# Nanobody design against a Halobacillus DUF1878 family protein

Target, a DUF1878 family protein from Halobacillus: MEREDSYKDLHFQVHLLLNVKEMKHYPFTQMVIKHGLTEAEYLETIRLFEELEHTYEQDQEDGLIDHSPLLIHFAGMLCYKMPVEATIMAMYEENIHPSLTDRLLKLIRI

Starting nanobody (numbered sequentially along the chain, as is the target): QVQLQESGGGLVQAGGSLRLSCAASGSTSGINIMGWYRQAPGKQREFVAISVQELLIYAGSVKGRFTISRDNAKNTVYLQMNSLEPEDTAVYYCNVGRPRLQYWGQGTQVTVSA

The two are predicted to dock like this:
Amino acid sequence: MEREDSYKDLHFQVHLLLNVKEMKHYPFTQMVIKHGLTEAEYLETIRLFEELEHTYEQDQEDGLIDHSPLLIHFAGMLCYKMPVEATIMAMYEENIHPSLTDRLLKLIRI
Amino acid sequence: QVQLQESGGGLVQAGGSLRLSCAASGSTSGINIMGWYRQAPGKQREFVAISVQELLIYAGSVKGRFTISRDNAKNTVYLQMNSLEPEDTAVYYCNVGRPRLQYWGQGTQVTVSA
């Protein structure tokens, strides 16, 4: 048995788990898996979210009302495997940084 | 290491249209932000329209009137400005790069007469 066949079985088993109804509540986690993010790419994405949450909190304390630079920074830094708007929506639906993601969605949609 | 060539500005009557162009040359690999800012007399520079990844982002004051587009083969970003108002009078600056390394054009004057 080739090693690639072993990894194909694991991949299939992971995708079978993704179709369990409970995973419908975790659209961001599903995107990470389906888009094939490595652990390093995932951790970088999480660090990006944390950095931008901190920036958003500081901007609000400073009274800034134009958050377009925040969206531009997020979109420019996000892992290339992840579509920007779909990722923000998935984060919002999974309740990841909901204040930040709600703000970013409003900038995209008016 | 990126050079920007801006063109397309000028004088136009209210209600008119202009199309700005900004061509990037040099070390252009990895550029994922291209867009336009403007600075009116006595005001701070403000963003106008930005293309980043698959997103097109517009300032509220220009939504519906301005359209940003790109020609990746020419490394060129365009700003189509329709229904121009005197309040759109400003120096328009091309901006390209990445979040941590951005390049700016020298600016092109747009003047909208009443």
């Amino acid at each position: 048995m080739e090693r690639e066949d072993s990894y194909k079985d694991l991949h299939f088993q992971v995708h079978l788990l993704l179709n369990v109804k409970e995973m419908k509540h975790y659209p961001f986690t599903q995107m990470v898996i389906k888009h094939g993010l490595t652990e390093a790419e995932y951790l970088e994405t999480i660090r990006l979210f944390e950095e931008l949450e901190h920036t958003y909190e500081q901007d609000q304390e400073d009274g800034l009302i134009d958050h377009s630079p925040l969206l531009i920074h997020f979109a420019g830094m996000l892992c290339y495997k992840m579509p920007v708007e779909a990722t923000i929506m998935a984060m919002y639906e999974e309740n990841i940084h909901p204040s930040l993601t709600d703000r970013l969605l409003k900038l995209i949609r008016i | 290491q990126v050079q920007l060539q801006e063109s397309g500005g000028g004088l136009v009557q209210a209600g008119g249209s202009l199309r700005l162009s900004c061509a990037a040359s040099g070390s252009t690999s990895g550029i994922n932000i291209m867009g336009w800012y403007r600075q009116a007399p006595g005001k701070q520079r403000e963003f106008v329209a930005i293309s980043v990844q698959e997103l097109l982002i517009y300032a509220g004051s220009v939504k519906g009137r301005f359209t940003i587009s790109r020609d990746n083969a020419k490394n060129t970003v365009y700003l189509q400005m329709n229904s121009l108002e005197p309040e759109d009078t400003a120096v328009y600056y091309c901006n390209v790069g990445r979040p941590r390394l951005q390049y700016w054009g020298q600016g092109t004057q747009v003047t909208v007469s009443a």

All structures and binding effects described here were predicted by computation, not measured.

## 1. N32D/V52F/L55M

Here N32D/V52F/L55M sharply lowered predicted binding. In the starting nanobody, N32 in CDR1 hydrogen-bonded to the backbone of target G76. In CDR2, V52 rested against target A75, and L55 against L71, V84 and I108. The variant could not be placed reliably, and the loss could not be assigned to any one change.

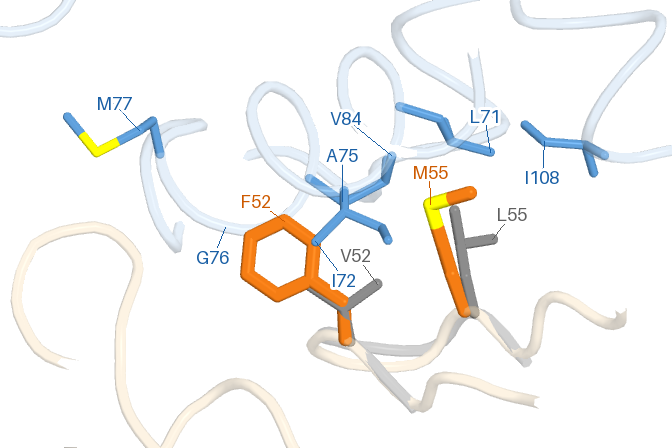
V52F and L55M laid onto the earlier pose near target L71, A75 and V84, with old side chains gray, new ones orange and target residues blue. Dashes in these pictures mark polar contacts in a single prediction; a bond that most other predictions lack is treated as absent in the text.

## 2. E54N

The predicted affinity with E54N trailed that of the starting design. E54 in CDR2 had touched target V84 and hydrogen-bonded to the backbone of V84 and E85, where a helix begins. Exposed backbone NH groups at such sites favor a negative charge, which asparagine lacks. That may explain the loss, although the variant's pose was uncertain.

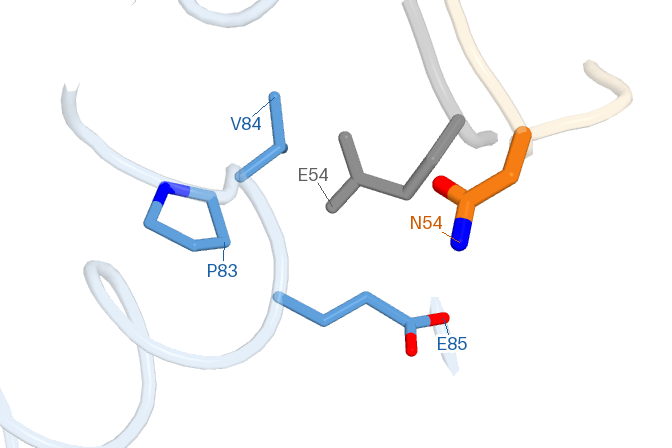
E54N beside target P83, V84 and E85.

## 3. V52I

With V52I, binding was expected to be much poorer. Isoleucine adds just one carbon to the valine that met target A75, yet no dependable pose emerged. Valine probably already filled the space against this helix.

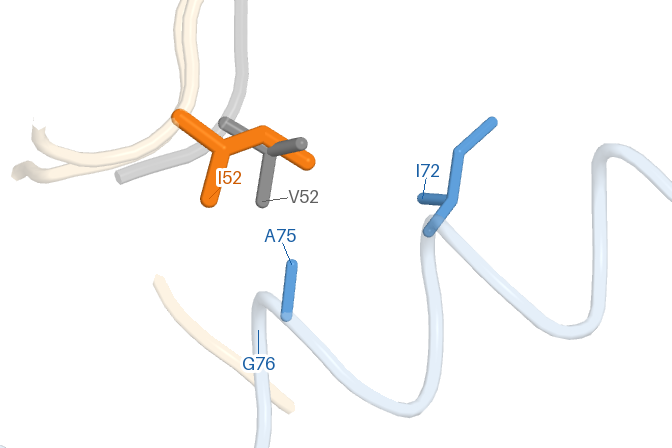
V52I near target I72, A75 and G76.

## 4. Q53W

For the Q53W variant, the modelled interface bound far worse. Q53 in CDR2 had lain against target V84, and the new contacts could not be established. A broad, rigid ring may fit poorly where a slender polar side chain had been.

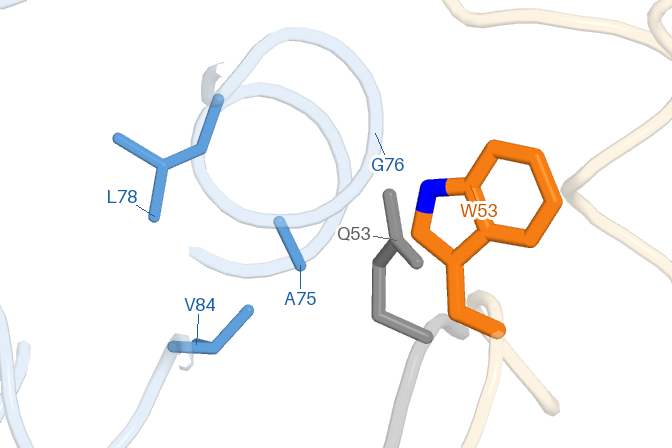
Q53W near target A75, L78 and V84.

## 5. E54S

Prediction placed E54S below the starting design, with no trustworthy pose. Serine is short and neutral, and presumably could not replace glutamate's bonds to the backbone of target V84 and E85. As with asparagine, losing the charge was a plausible cause.

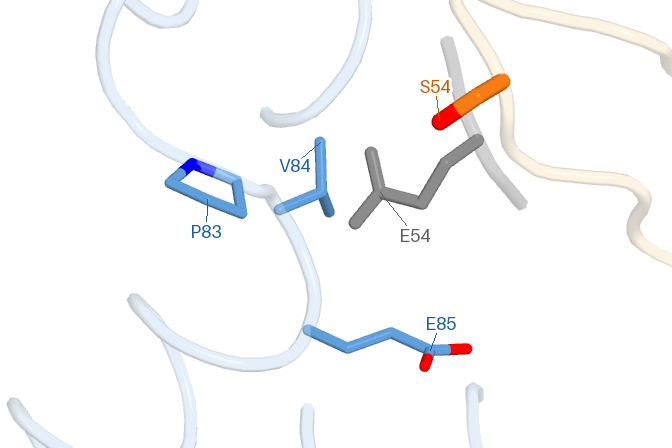
E54S beside target P83, V84 and E85.

## 6. Q53R

Here Q53R raised predicted binding, and the variant became the best design so far. Arginine kept the contact with target V84 and added hydrogen bonds to the backbone of L78 and M82. Its long reach and several donor groups probably suited the carbonyls of this loop. Elsewhere, binder P99 gained a contact with target H73, while binder E54 lost its bond to E85.

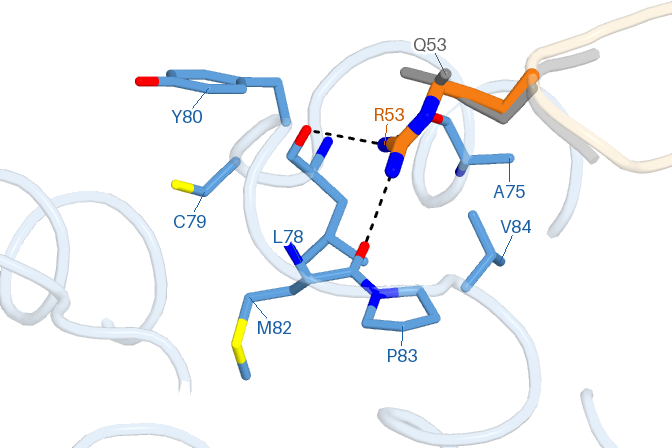
Q53R with target L78, C79, Y80, M82 and V84.

## 7. V52F

The computed affinity with V52F fell far short of the best design so far, and the binder's position was unresolved. Like isoleucine, phenylalanine probably needed more room than target A75 left. This change might therefore have been enough to account for the first variant's loss.

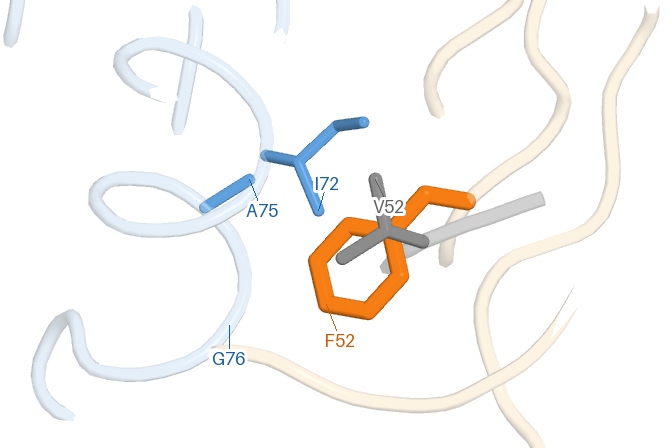
V52F near target I72, A75 and G76.

## 8. N32S/R53G/L56R

With N32S/R53G/L56R, binding was predicted to be much poorer, and no convincing complex formed. N32 had bonded to target G76, whereas L56 in CDR2 had no consistent contact. Glycine removed the side chain that reached target L78, M82 and V84, a likely cost, though the three effects were not separated.

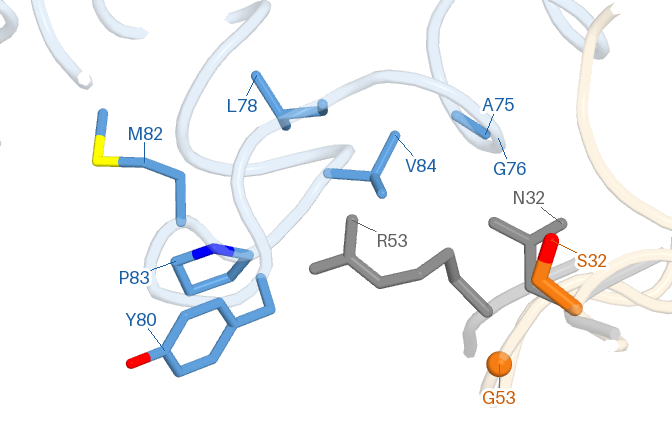
R53G and N32S laid onto the earlier pose near target G76, L78, M82 and V84.

## 9. R53V

For the R53V variant, predicted binding was far worse and the pose unreliable. Valine has neither the length nor the side-chain donors to bond with target L78 and M82. Together with the tryptophan result, this suggested that hydrophobic contact alone did not satisfy position 53.

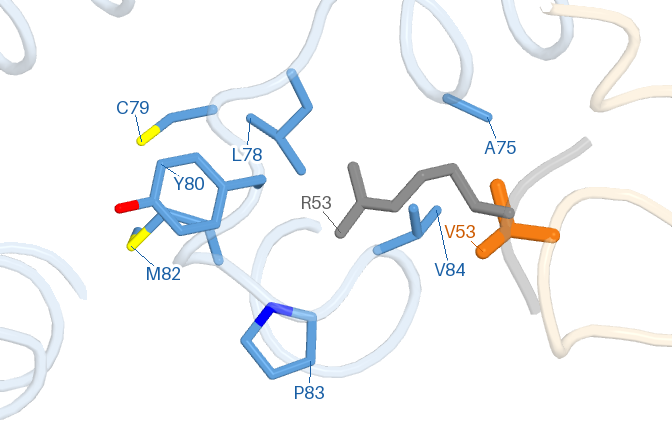
R53V with target L78, Y80, M82 and V84.

## 10. V52M

Modelling put V52M well below the best design so far, without a settled pose. Even a flexible side chain could not stand in for valine against target A75. Isoleucine, phenylalanine and methionine are all larger than valine, which pointed to a size limit.

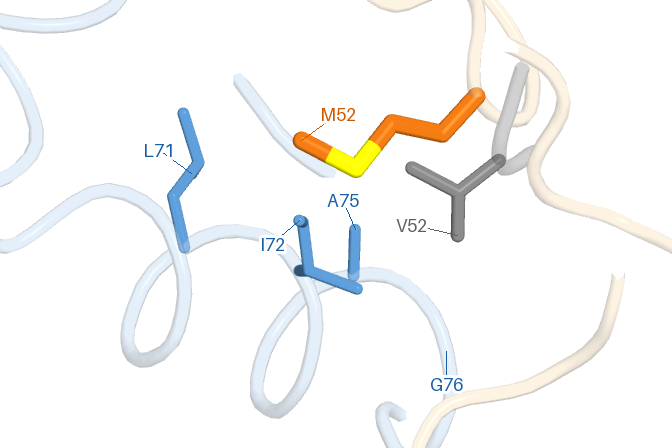
V52M near target L71, I72, A75 and G76.

## 11. L55I/R98T/P99Y

Here L55I/R98T/P99Y increased predicted binding, and all three changes were carried forward. I55 kept leucine's contacts with target L71 and V84, and position 98 in CDR3 had no stable contact before or after. Y99 retained proline's contacts with target H73, G76 and M77, reached I72 and hydrogen-bonded to H73.

Binder R53 also gained a bond to the backbone of target C79, I57 met I72, and R100 met M77, while framework K63 lost a backbone bond to I110. Tyrosine's broad ring and polar tip offered the most visible explanation, but no variant isolated its contribution.

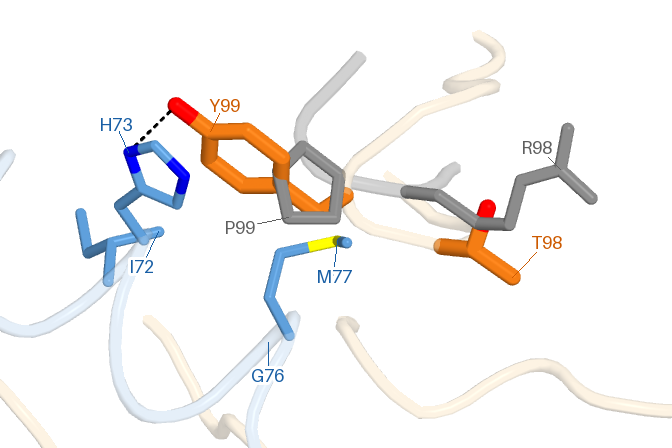
P99Y and R98T with target I72, H73, G76 and M77.

## 12. E54L/I57L/Y99T

The affinity predicted for E54L/I57L/Y99T lagged far behind the best design so far. The changes removed the carboxylate near target V84, reshaped the CDR2 side chain against L71 and I72, and took away the ring spanning I72, H73, G76 and M77. Any of these could have mattered, and the new pose was too uncertain to tell.

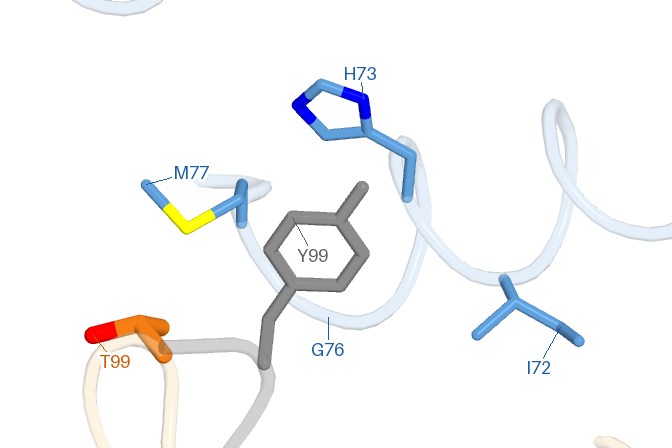
Y99T laid onto the earlier pose near target I72, H73, G76 and M77.

## 13. R53G/Y99P/L101V

With R53G/Y99P/L101V, binding was expected to be far poorer, and the binder had no well-defined placement. R53 had been bonding to the backbone of target L78, C79, Y80 and M82, and Y99 to H73. Losing both side chains probably mattered more than changing L101 in CDR3, which had no lasting contact, but the effects were not separated.

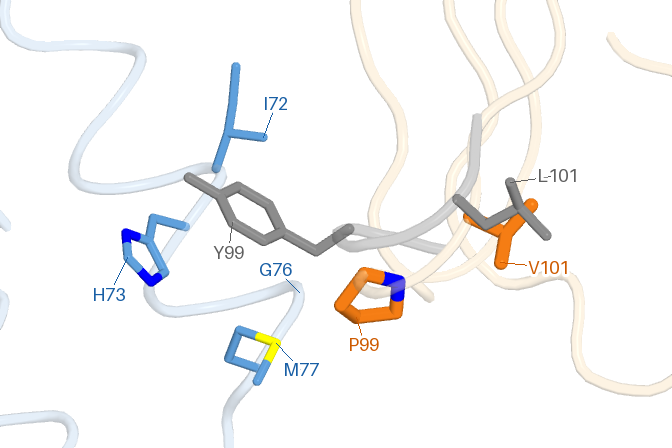
Y99P and L101V laid onto the earlier pose near target I72, H73, G76 and M77.

## 14. I57T

For the I57T variant, the modelled interface bound much worse. I57 had covered target L71 and I72, whereas threonine made no persistent contact, and binder R53 also lost its bond to C79. Threonine is branched like isoleucine but smaller and polar, so this patch seemed to need a full hydrophobic side chain.

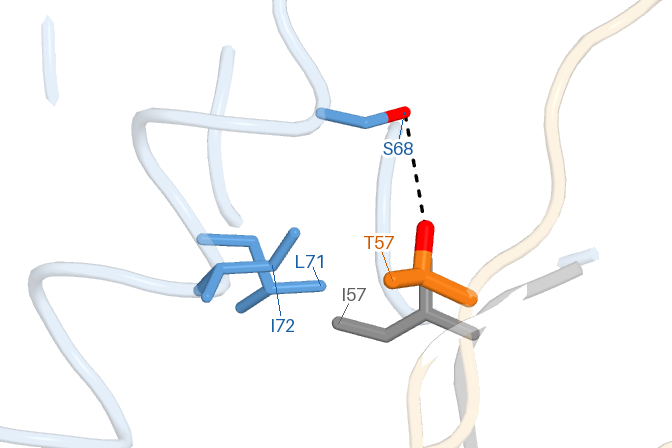
I57T near target S68, L71 and I72.

## 15. Y99W

Prediction placed Y99W about level with the best design so far, and tyrosine was kept. Tryptophan preserved the contacts with target I72, H73 and M77 and the hydrogen bond to H73. It lost G76, while binder K63 regained its backbone bond to I110. Either aromatic ring with a polar group appeared to serve.

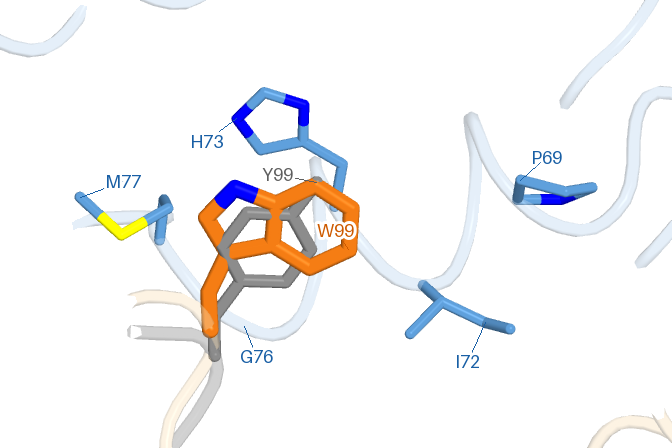
Y99W with target I72, H73, G76 and M77.

## 16. I50L

Here I50L improved predicted binding and was carried forward. Both side chains at this CDR2 position touched target I72, so the new contacts lay elsewhere: framework F47 reached I72, R53 settled against Y80, and E54 against P83. Leucine's different branching may have let the binder sit more snugly.

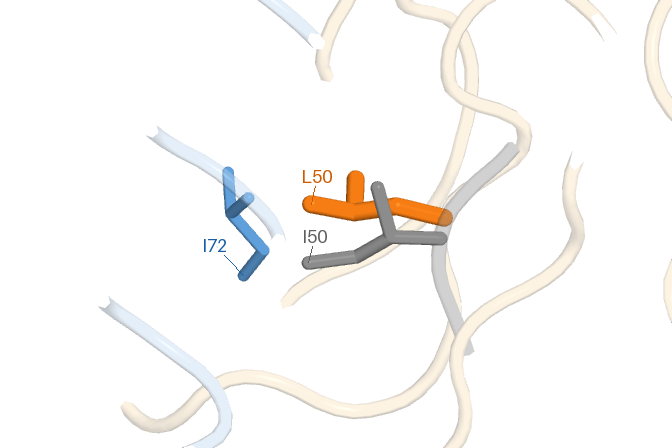
I50L against target I72.

## 17. E54D

The computed affinity with E54D roughly equalled that of the best design so far, and glutamate stayed. Aspartate kept the contacts with target P83 and V84 and the backbone bond to V84, and added one to E85. Given the earlier asparagine and serine results, charge seemed to matter more here than length.

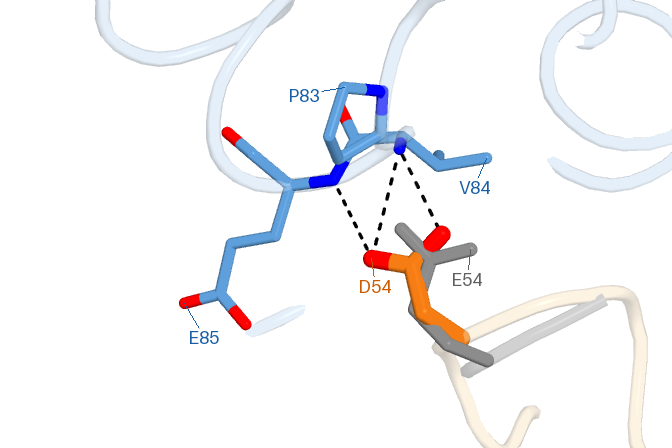
E54D beside target P83, V84 and E85.

## The final design and what the target favors

The best design overall was variant 16, which carried I50L/Q53R/L55I/R98T/P99Y. Its predicted binding was far better than that of the starting nanobody, with moderate confidence in the modelled interface.

Final sequence: QVQLQESGGGLVQAGGSLRLSCAASGSTSGINIMGWYRQAPGKQREFVALSVREILIYAGSVKGRFTISRDNAKNTVYLQMNSLEPEDTAVYYCNVGTYRLQYWGQGTQVTVSA

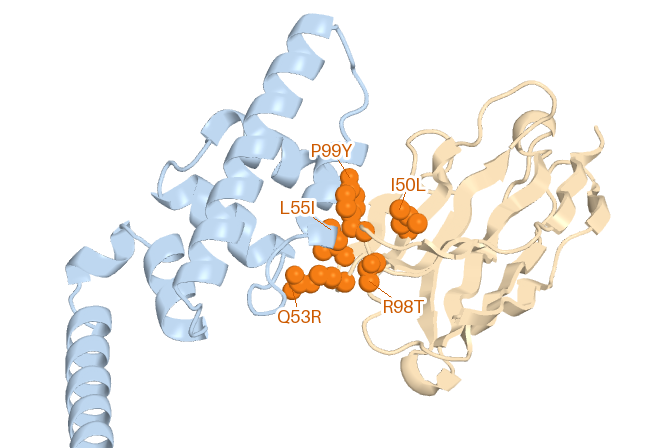
The final complex, with the target pale blue, the binder pale orange and the side chains that differ from the start as orange spheres.

The predictions favored an interface carried mainly by CDR2. Binder L50, V52, I55 and I57, helped by framework F47, formed a hydrophobic surface against target L71, I72, A75 and V84. Leucine was preferred to isoleucine at 50, while 52 needed to stay as small as valine and 57 to stay hydrophobic.

Beside this surface, the models favored two charged side chains that bonded to the target's backbone: arginine at 53 for the loop from L78 to M82, and glutamate or aspartate at 54 for the helix starting at V84. In CDR3, tyrosine or tryptophan at 99 covered target I72, H73 and M77 and bonded to H73. Binder R100 and K63 added contacts with target M77 and I110, but were never varied.

The predictions argued against larger residues at 52, tryptophan or valine at 53, neutral residues at 54 and threonine at 57. Glycine at 53 and the removal of the ring at 99 also accompanied large predicted losses, though only in combination with other changes.